Tuning a nanobody against a Micrococcales acetyltransferase

The target is an acetyltransferase of the isoleucine patch superfamily, from Micrococcales, and the binder is a 114-residue nanobody (VHH). Every structure and binding effect described here is computed, not measured.

Target sequence: MELDDLLAALNAGETIPAGSSLHKAMHNASQAALRITGDLNSGYHDPAQVRELLSRLIGKPVDETVALFPPFSADFGRNITLEKRVFINSGCRFQDQGGISIGDGCLIGHNAVLATLNHDLAPGRS

Starting nanobody: QVQLQESGGGLVQAGGSLRLSCAASGSISSDAIMGWYRQAPGKQREFVAISINGDTLPAGSVKGRFTISRDNAKNTVYLQMNSLEPEDTAVYYCNVNNDFVDYWGQGTQVTVSA

This is the structural model for those sequences.
């Protein structure tokens, strides 16, 4: 599956060549992330609804003890892992192409920016 | 393309049970996200339960009463609805997200009488 190949390349720190099938897969994943976070950031969602949208964003189950206050954005989404009892306050932005793992009991304050991809590899193509 | 067909809706008395089925045609990956949503008259569509990566995530309002399950060999997702209440009356929609594309069924009516 192209997503699995893309994640393997990103986690290995490989450059994703412009015009490649992996670059197209990364673009498609970024567009999906924009659609999901658009929904998350519009109107009110109760905690279970937030977790459902977050689960769709990261492609993994989100434990019932996890909470997040919108707005939230992610550049990719599918390379985020959330453990138990995680709280993410409003205004956070994750650039997760290189992987972001948030451990048990971690509390993330307002407006945090977490980034695991070098912008020199990303600017102007995505 | 994926086509979805819901079945199993109908009229039931409060406290009763129904089992919804959603059969997907076409090519569906094993890591596709499948789920159920519902829309009551005059309300926005809301999530009921999803099946993702071998796990399930129910909405708070149905937790403990509704159970989602999935048969990958049949490309089918089920919703077992127990202890139904009049507030559960809605059109129930099947959703599949496959390769980042959402597919929706036509919906099946569930009506719970007092």

Residues are numbered sequentially along each chain, not by an antibody scheme. The starting design sits against the target helix running from A48 to R56. Target R56 forms a salt bridge with binder D102, hydrogen-bonds to binder Y37 and N95, and rests against I33 of CDR1. Binder Y37 also hydrogen-bonds to target E52, which binder I50 touches, while framework F47 covers target A48, Q49 and E52.

In CDR2, I52 lies along target S55, G59, K60 and P61, and D55 also meets P61. Framework K63 pairs with target E64. From CDR3, F100 reaches a patch formed by target L3, A29, A32 and R78. This design is the first baseline, and a mutant replaces the baseline only by improving on it.

1. F100I is predicted to boost binding and becomes the baseline. The isoleucine keeps the ring's contacts with target L3, A29 and R78 but gives up A32. Elsewhere, binder N97 gains a hydrogen bond to target R78, and binder I52 leaves target S55. A smaller hydrophobic side chain may let CDR3 settle more comfortably on this patch.

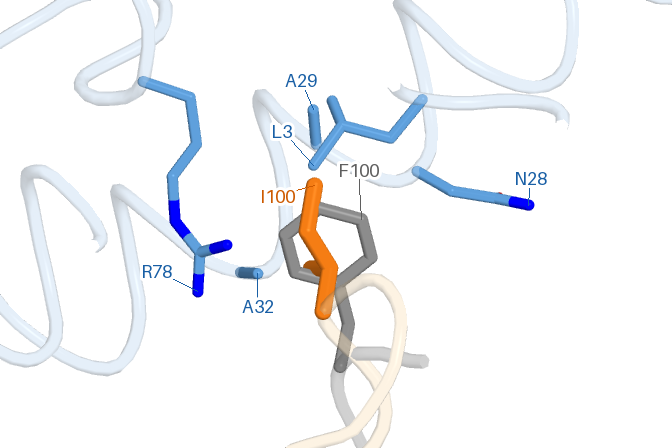
F100I beside target L3, N28, A29, A32 and R78, with the old side chain gray, the new one orange and target residues blue. Only one of the repeated predictions is pictured each time, with dashes for its possible hydrogen bonds; the text goes by what most predictions agree on, which may be fewer bonds.

2. D99N is expected to reduce affinity sharply, so the baseline stands. Binder D99 touches target M1, whereas the mutant cannot be placed reliably on the target. Asparagine keeps the shape but removes the charge, which suggests that a carboxylate is useful near the target's amino terminus and R78.

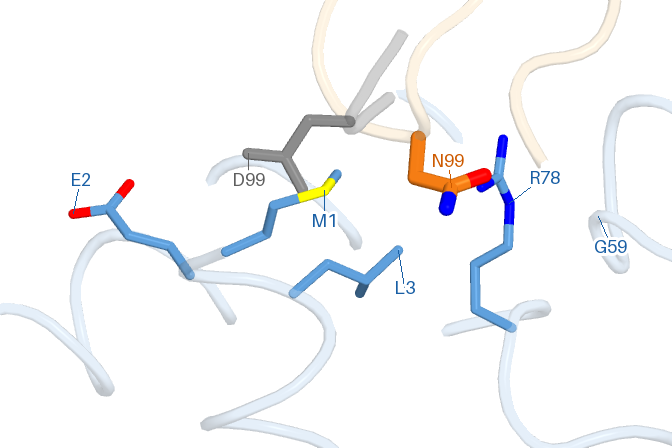
D99N laid onto the baseline pose, with target M1, E2, L3, G59 and R78.

3. I28V leaves predicted binding about the same and is not kept. Neither side chain at this CDR1 position makes a steady contact with the target, so trimming a methyl group plausibly costs nothing.

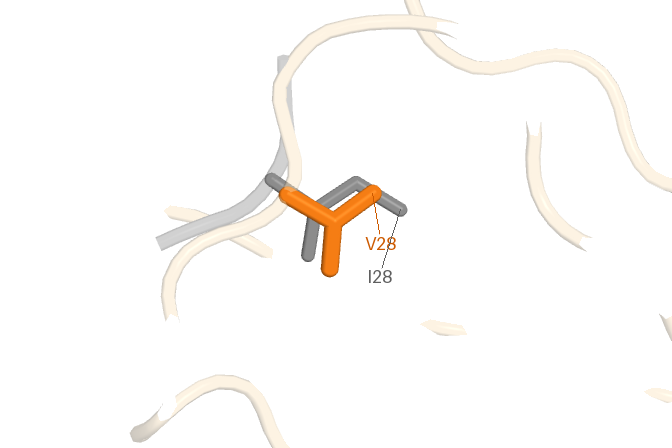
I28V, with no target residue near enough to draw.

4. I50D+I52R+I100N is predicted to diminish binding greatly and is dropped. In the baseline, binder I50 touches target E52, binder I52 lies on the target's G59 to P61 loop, and binder I100 meets target L3, A29 and R78. No dependable binding mode emerges for the mutant. All three swaps make hydrophobic contact residues polar, and two could bring like charges together, at target E52 and K60, but the blame cannot be divided.

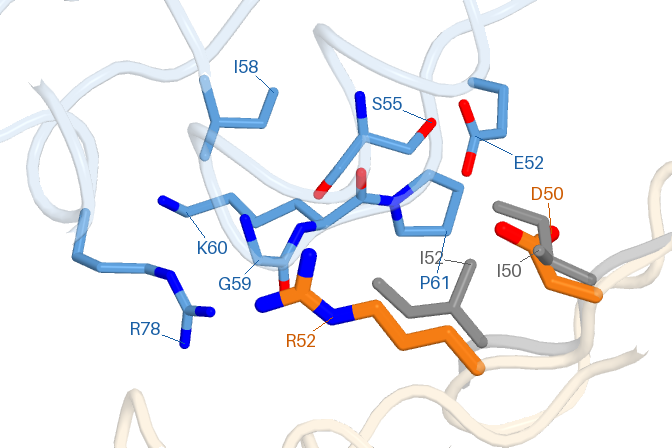
I52R and I50D laid onto the baseline pose, near target E52, S55, K60 and P61.

5. With I33D, expected affinity falls steeply, and I33 stays. The isoleucine rests against target R56, while the mutant's placement is uncertain. An aspartate beside an arginine may look attractive, but R56 already pairs with binder D102. The swap probably removes useful nonpolar cover and adds a charge that is costly to bury.

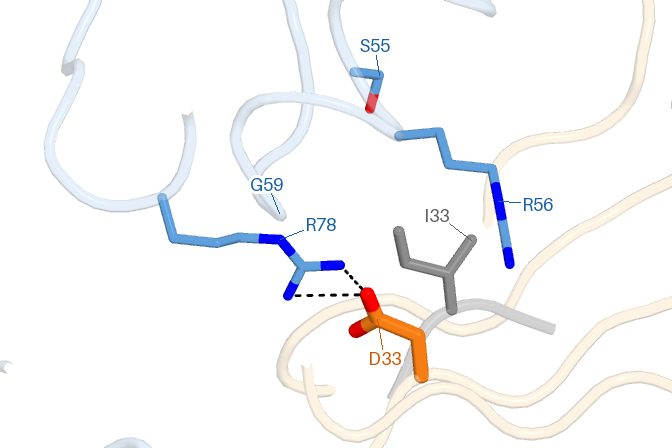
I33D with target S55, R56, G59 and R78.

6. I52Y is predicted to diminish binding severely and is set aside. Binder I52 fits against target G59, K60 and P61, but with tyrosine there is no trustworthy model of the complex. The long, rigid side chain may simply be too large for the space beside this loop.

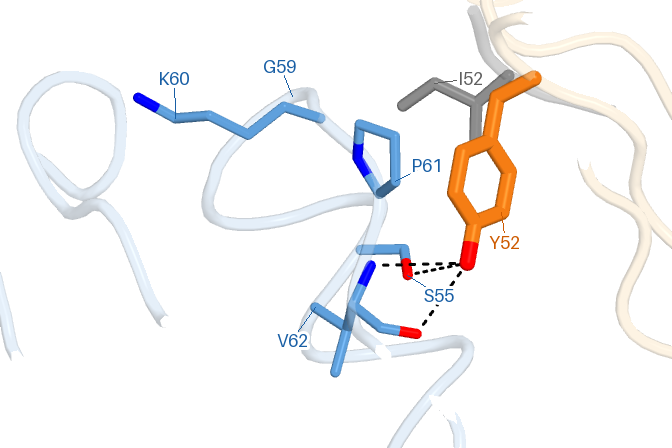
I52Y with target S55, G59, K60, P61 and V62.

7. I33V+D99N+I100G is expected to reduce affinity by a wide margin, and the baseline holds. Binder V33 still touches target R56, but the nanobody shifts. Its residue 99 trades target M1 for a backbone hydrogen bond to target R35, and its G100 only grazes target A32 and R35, abandoning L3, A29 and R78. Binder N53 exchanges contact with target P61 for a hydrogen bond to the backbone of target G59, while binder Y37 and F47 lose packing against target E52 and Q49, respectively. D99N is damaging alone, so the cost of the other swaps is unknown.

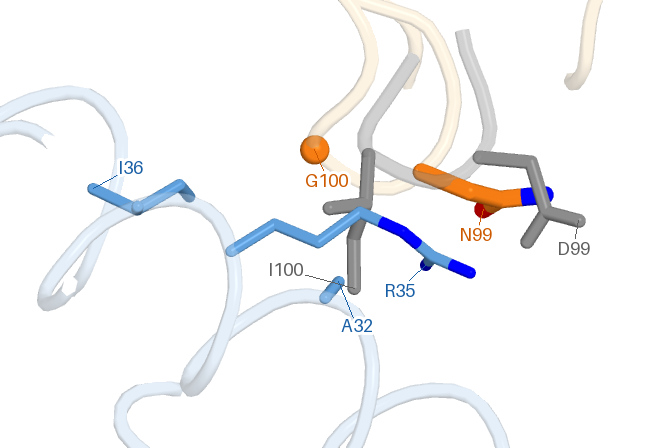
I100G and D99N, with the old binder laid onto the new pose beside target A32, R35 and I36.

8. D55K is expected to enhance affinity, and it joins F100I in the baseline. Both the old and new side chains touch target P61, so the contacts do not explain the gain. One possibility is longer-range electrostatics: the target is acidic overall, with D63 and E64 just past P61.

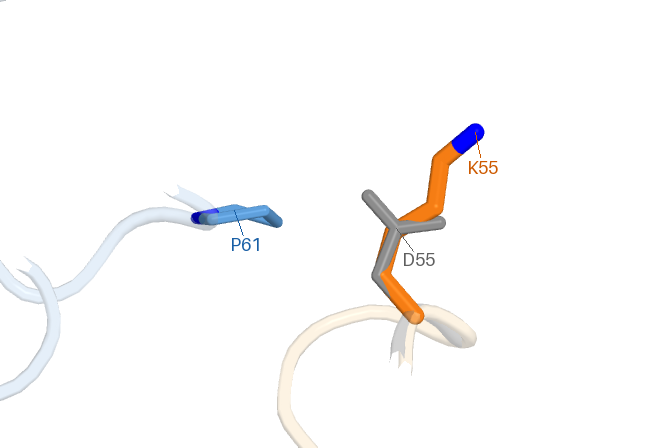
D55K beside target P61.

9. I52V makes little difference to predicted binding, so the baseline keeps isoleucine. Valine holds on to target K60 and P61 but no longer reaches G59. That contact appears dispensable, and the position tolerates shrinking far better than it tolerates tyrosine.

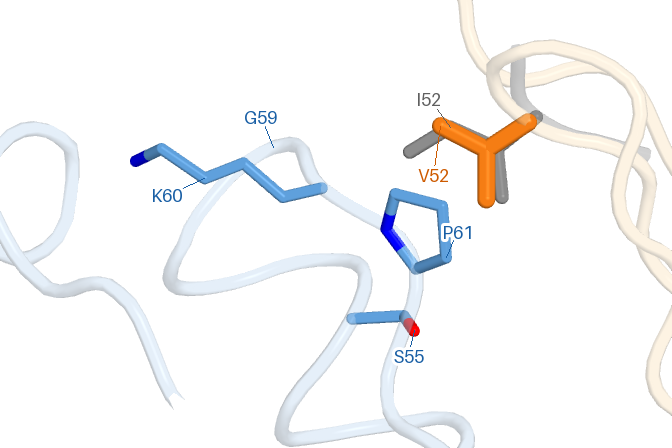
I52V with target S55, G59, K60 and P61.

10. For V101I, expected affinity is essentially unchanged, and the swap is not adopted. Although it lies in CDR3 between two contact residues, neither valine nor isoleucine engages the target consistently.

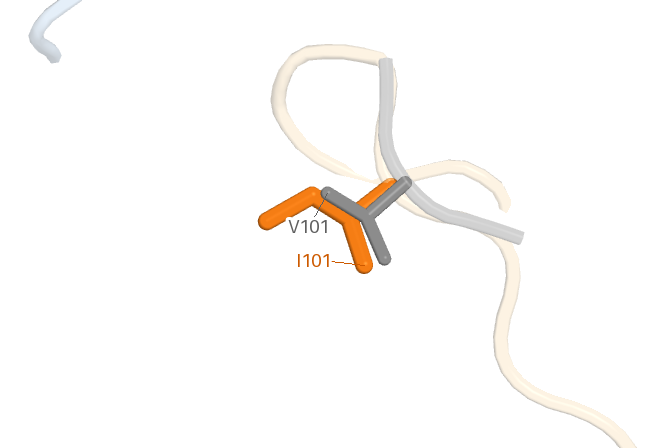
V101I, with no target residue within drawing distance.

11. D99I is predicted to diminish binding heavily and is discarded. In the current baseline, binder D99 hydrogen-bonds to the backbone of target M1. An isoleucine side chain cannot do so, and it instead occupies target L3, A29 and R78, the very contacts that binder I100 now loses. The new hydrophobic residue seems to displace its neighbor, sacrificing a polar anchor without covering anything new.

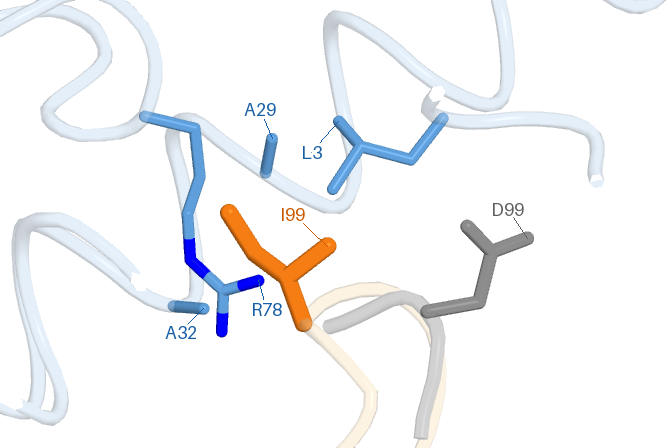
D99I, with the old binder laid onto the new pose beside target L3, A29, A32 and R78.

12. N97P brings a large reduction in expected affinity, leaving the baseline in place. Binder N97 hydrogen-bonds to target R78, and the proline mutant finds no convincing docked position. Besides removing that side chain, proline restricts the backbone and lacks an amide hydrogen, so it may distort CDR3.

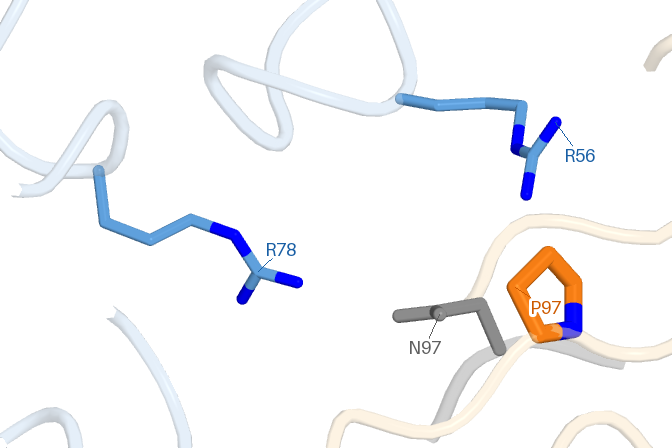
N97P with target R56 and R78.

13. I52V+N53R+N97L is predicted to boost binding, and all three swaps enter the baseline. Binder V52 touches target K60 and P61 without G59, and binder R53 reaches both, where asparagine meets only P61. Binder L97 gives up the hydrogen bond to target R78 and leans on target R56 instead. Meanwhile, the backbone of binder D99 picks up a hydrogen bond to R78, and binder I100 gains target N28 while leaving L3 and R78. Since I52V alone is neutral, the gain probably involves N53R, N97L or the combination. The N97 hydrogen bond is evidently replaceable, which supports a backbone explanation for N97P.

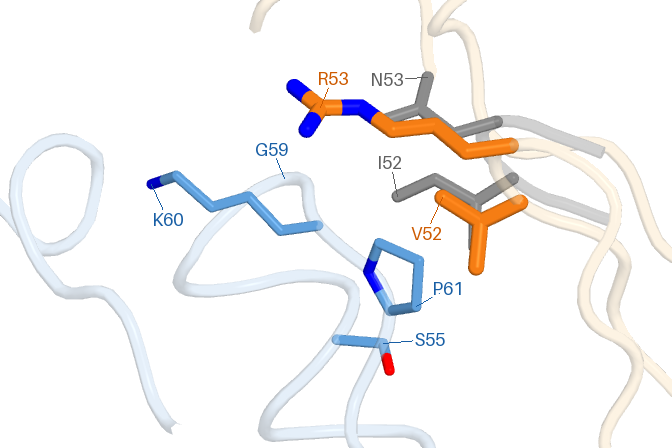
I52V and N53R with target S55, G59, K60 and P61.

14. I50V+N95L+D99L is expected to reduce affinity drastically and is not carried forward. In the baseline, binder I50 touches target E52, binder N95 hydrogen-bonds to target R56, and binder D99 bonds to target M1 and R78. The mutant's position on the target is unresolved. Losing the polar side chains is a likely cause, in line with the earlier swaps of D99, though no single swap is isolated here.

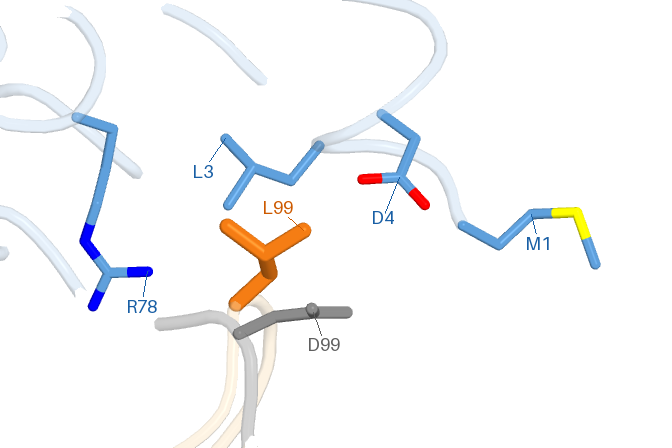
D99L laid onto the baseline pose, with target M1, L3, D4 and R78.

15. Predicted binding holds level with I100L, and isoleucine remains. Binder I100 touches target N28 and A29, whereas leucine reaches L3, A29, A32 and R78. However, the backbone hydrogen bond from binder D99 to target R78 disappears, and that loss may cancel the broader packing.

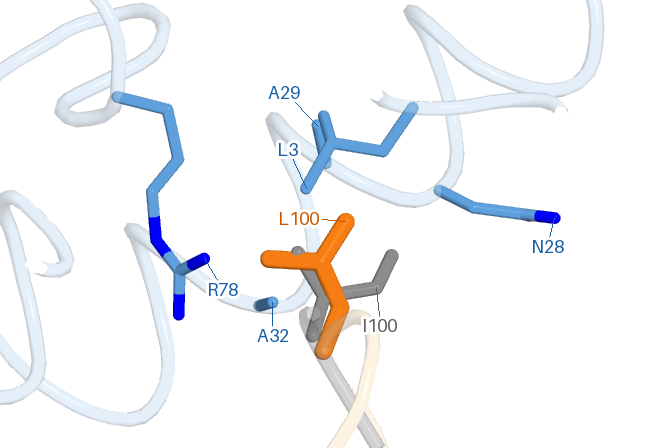
I100L with target L3, N28, A29, A32 and R78.

16. N95E is predicted to diminish binding strongly, so the baseline is unchanged. Binder N95 hydrogen-bonds to target R56, but glutamate scarcely meets it. The longer side chain probably cannot adopt the required geometry. As with I33D, an opposite charge near an arginine does not guarantee a salt bridge.

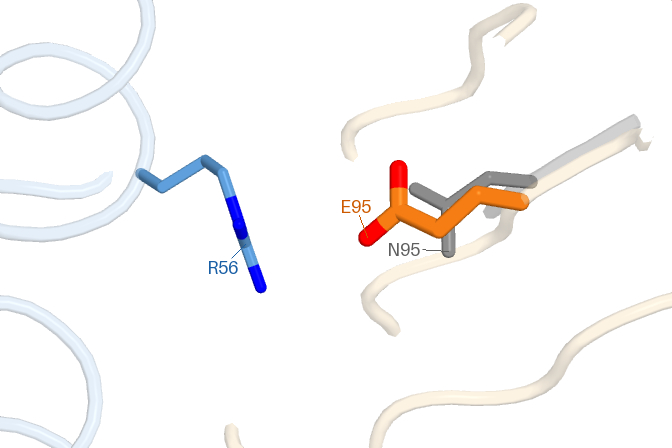
N95E beside target R56.

The best design is mutant 13, which carries I52V+N53R+D55K+N97L+F100I relative to the start. It is predicted to bind far better than the starting nanobody, and its interface is modelled with confidence.

Final nanobody: QVQLQESGGGLVQAGGSLRLSCAASGSISSDAIMGWYRQAPGKQREFVAISVRGKTLPAGSVKGRFTISRDNAKNTVYLQMNSLEPEDTAVYYCNVLNDIVDYWGQGTQVTVSA

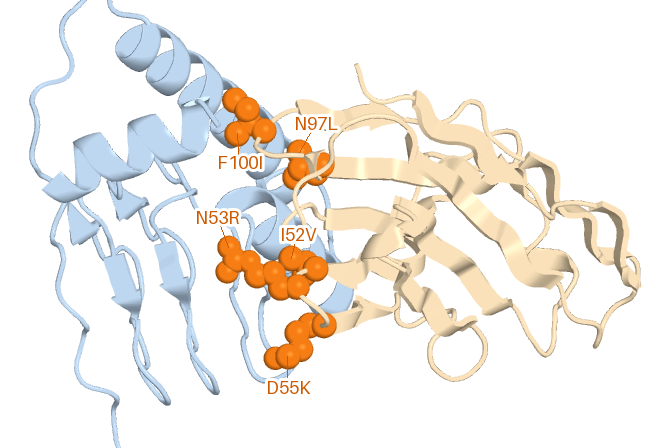
The final complex, with the target pale blue, the binder pale orange and side chains that differ from the start as orange spheres.

The predictions favor a binder that surrounds target R56 with mixed chemistry: nonpolar I33 and L97, hydrogen-bonding Y37 and N95, and acidic D102. Binder F47, I50 and L57 cover the same helix from target A48 to E52, although none is tested alone. Against the target's K60 and P61, the favored CDR2 has isoleucine or valine at 52 and lysine at 55, with arginine at 53 supported only as part of a combination. CDR3 does best with aspartate at 99, anchored to target M1, and isoleucine or leucine at 100, over target A29.

The swaps to avoid in the binder, on these predictions, are extra acids at 33 or 95, a bulky ring at 52, proline at 97, a neutral replacement for D99, and making several hydrophobic contact residues polar at once.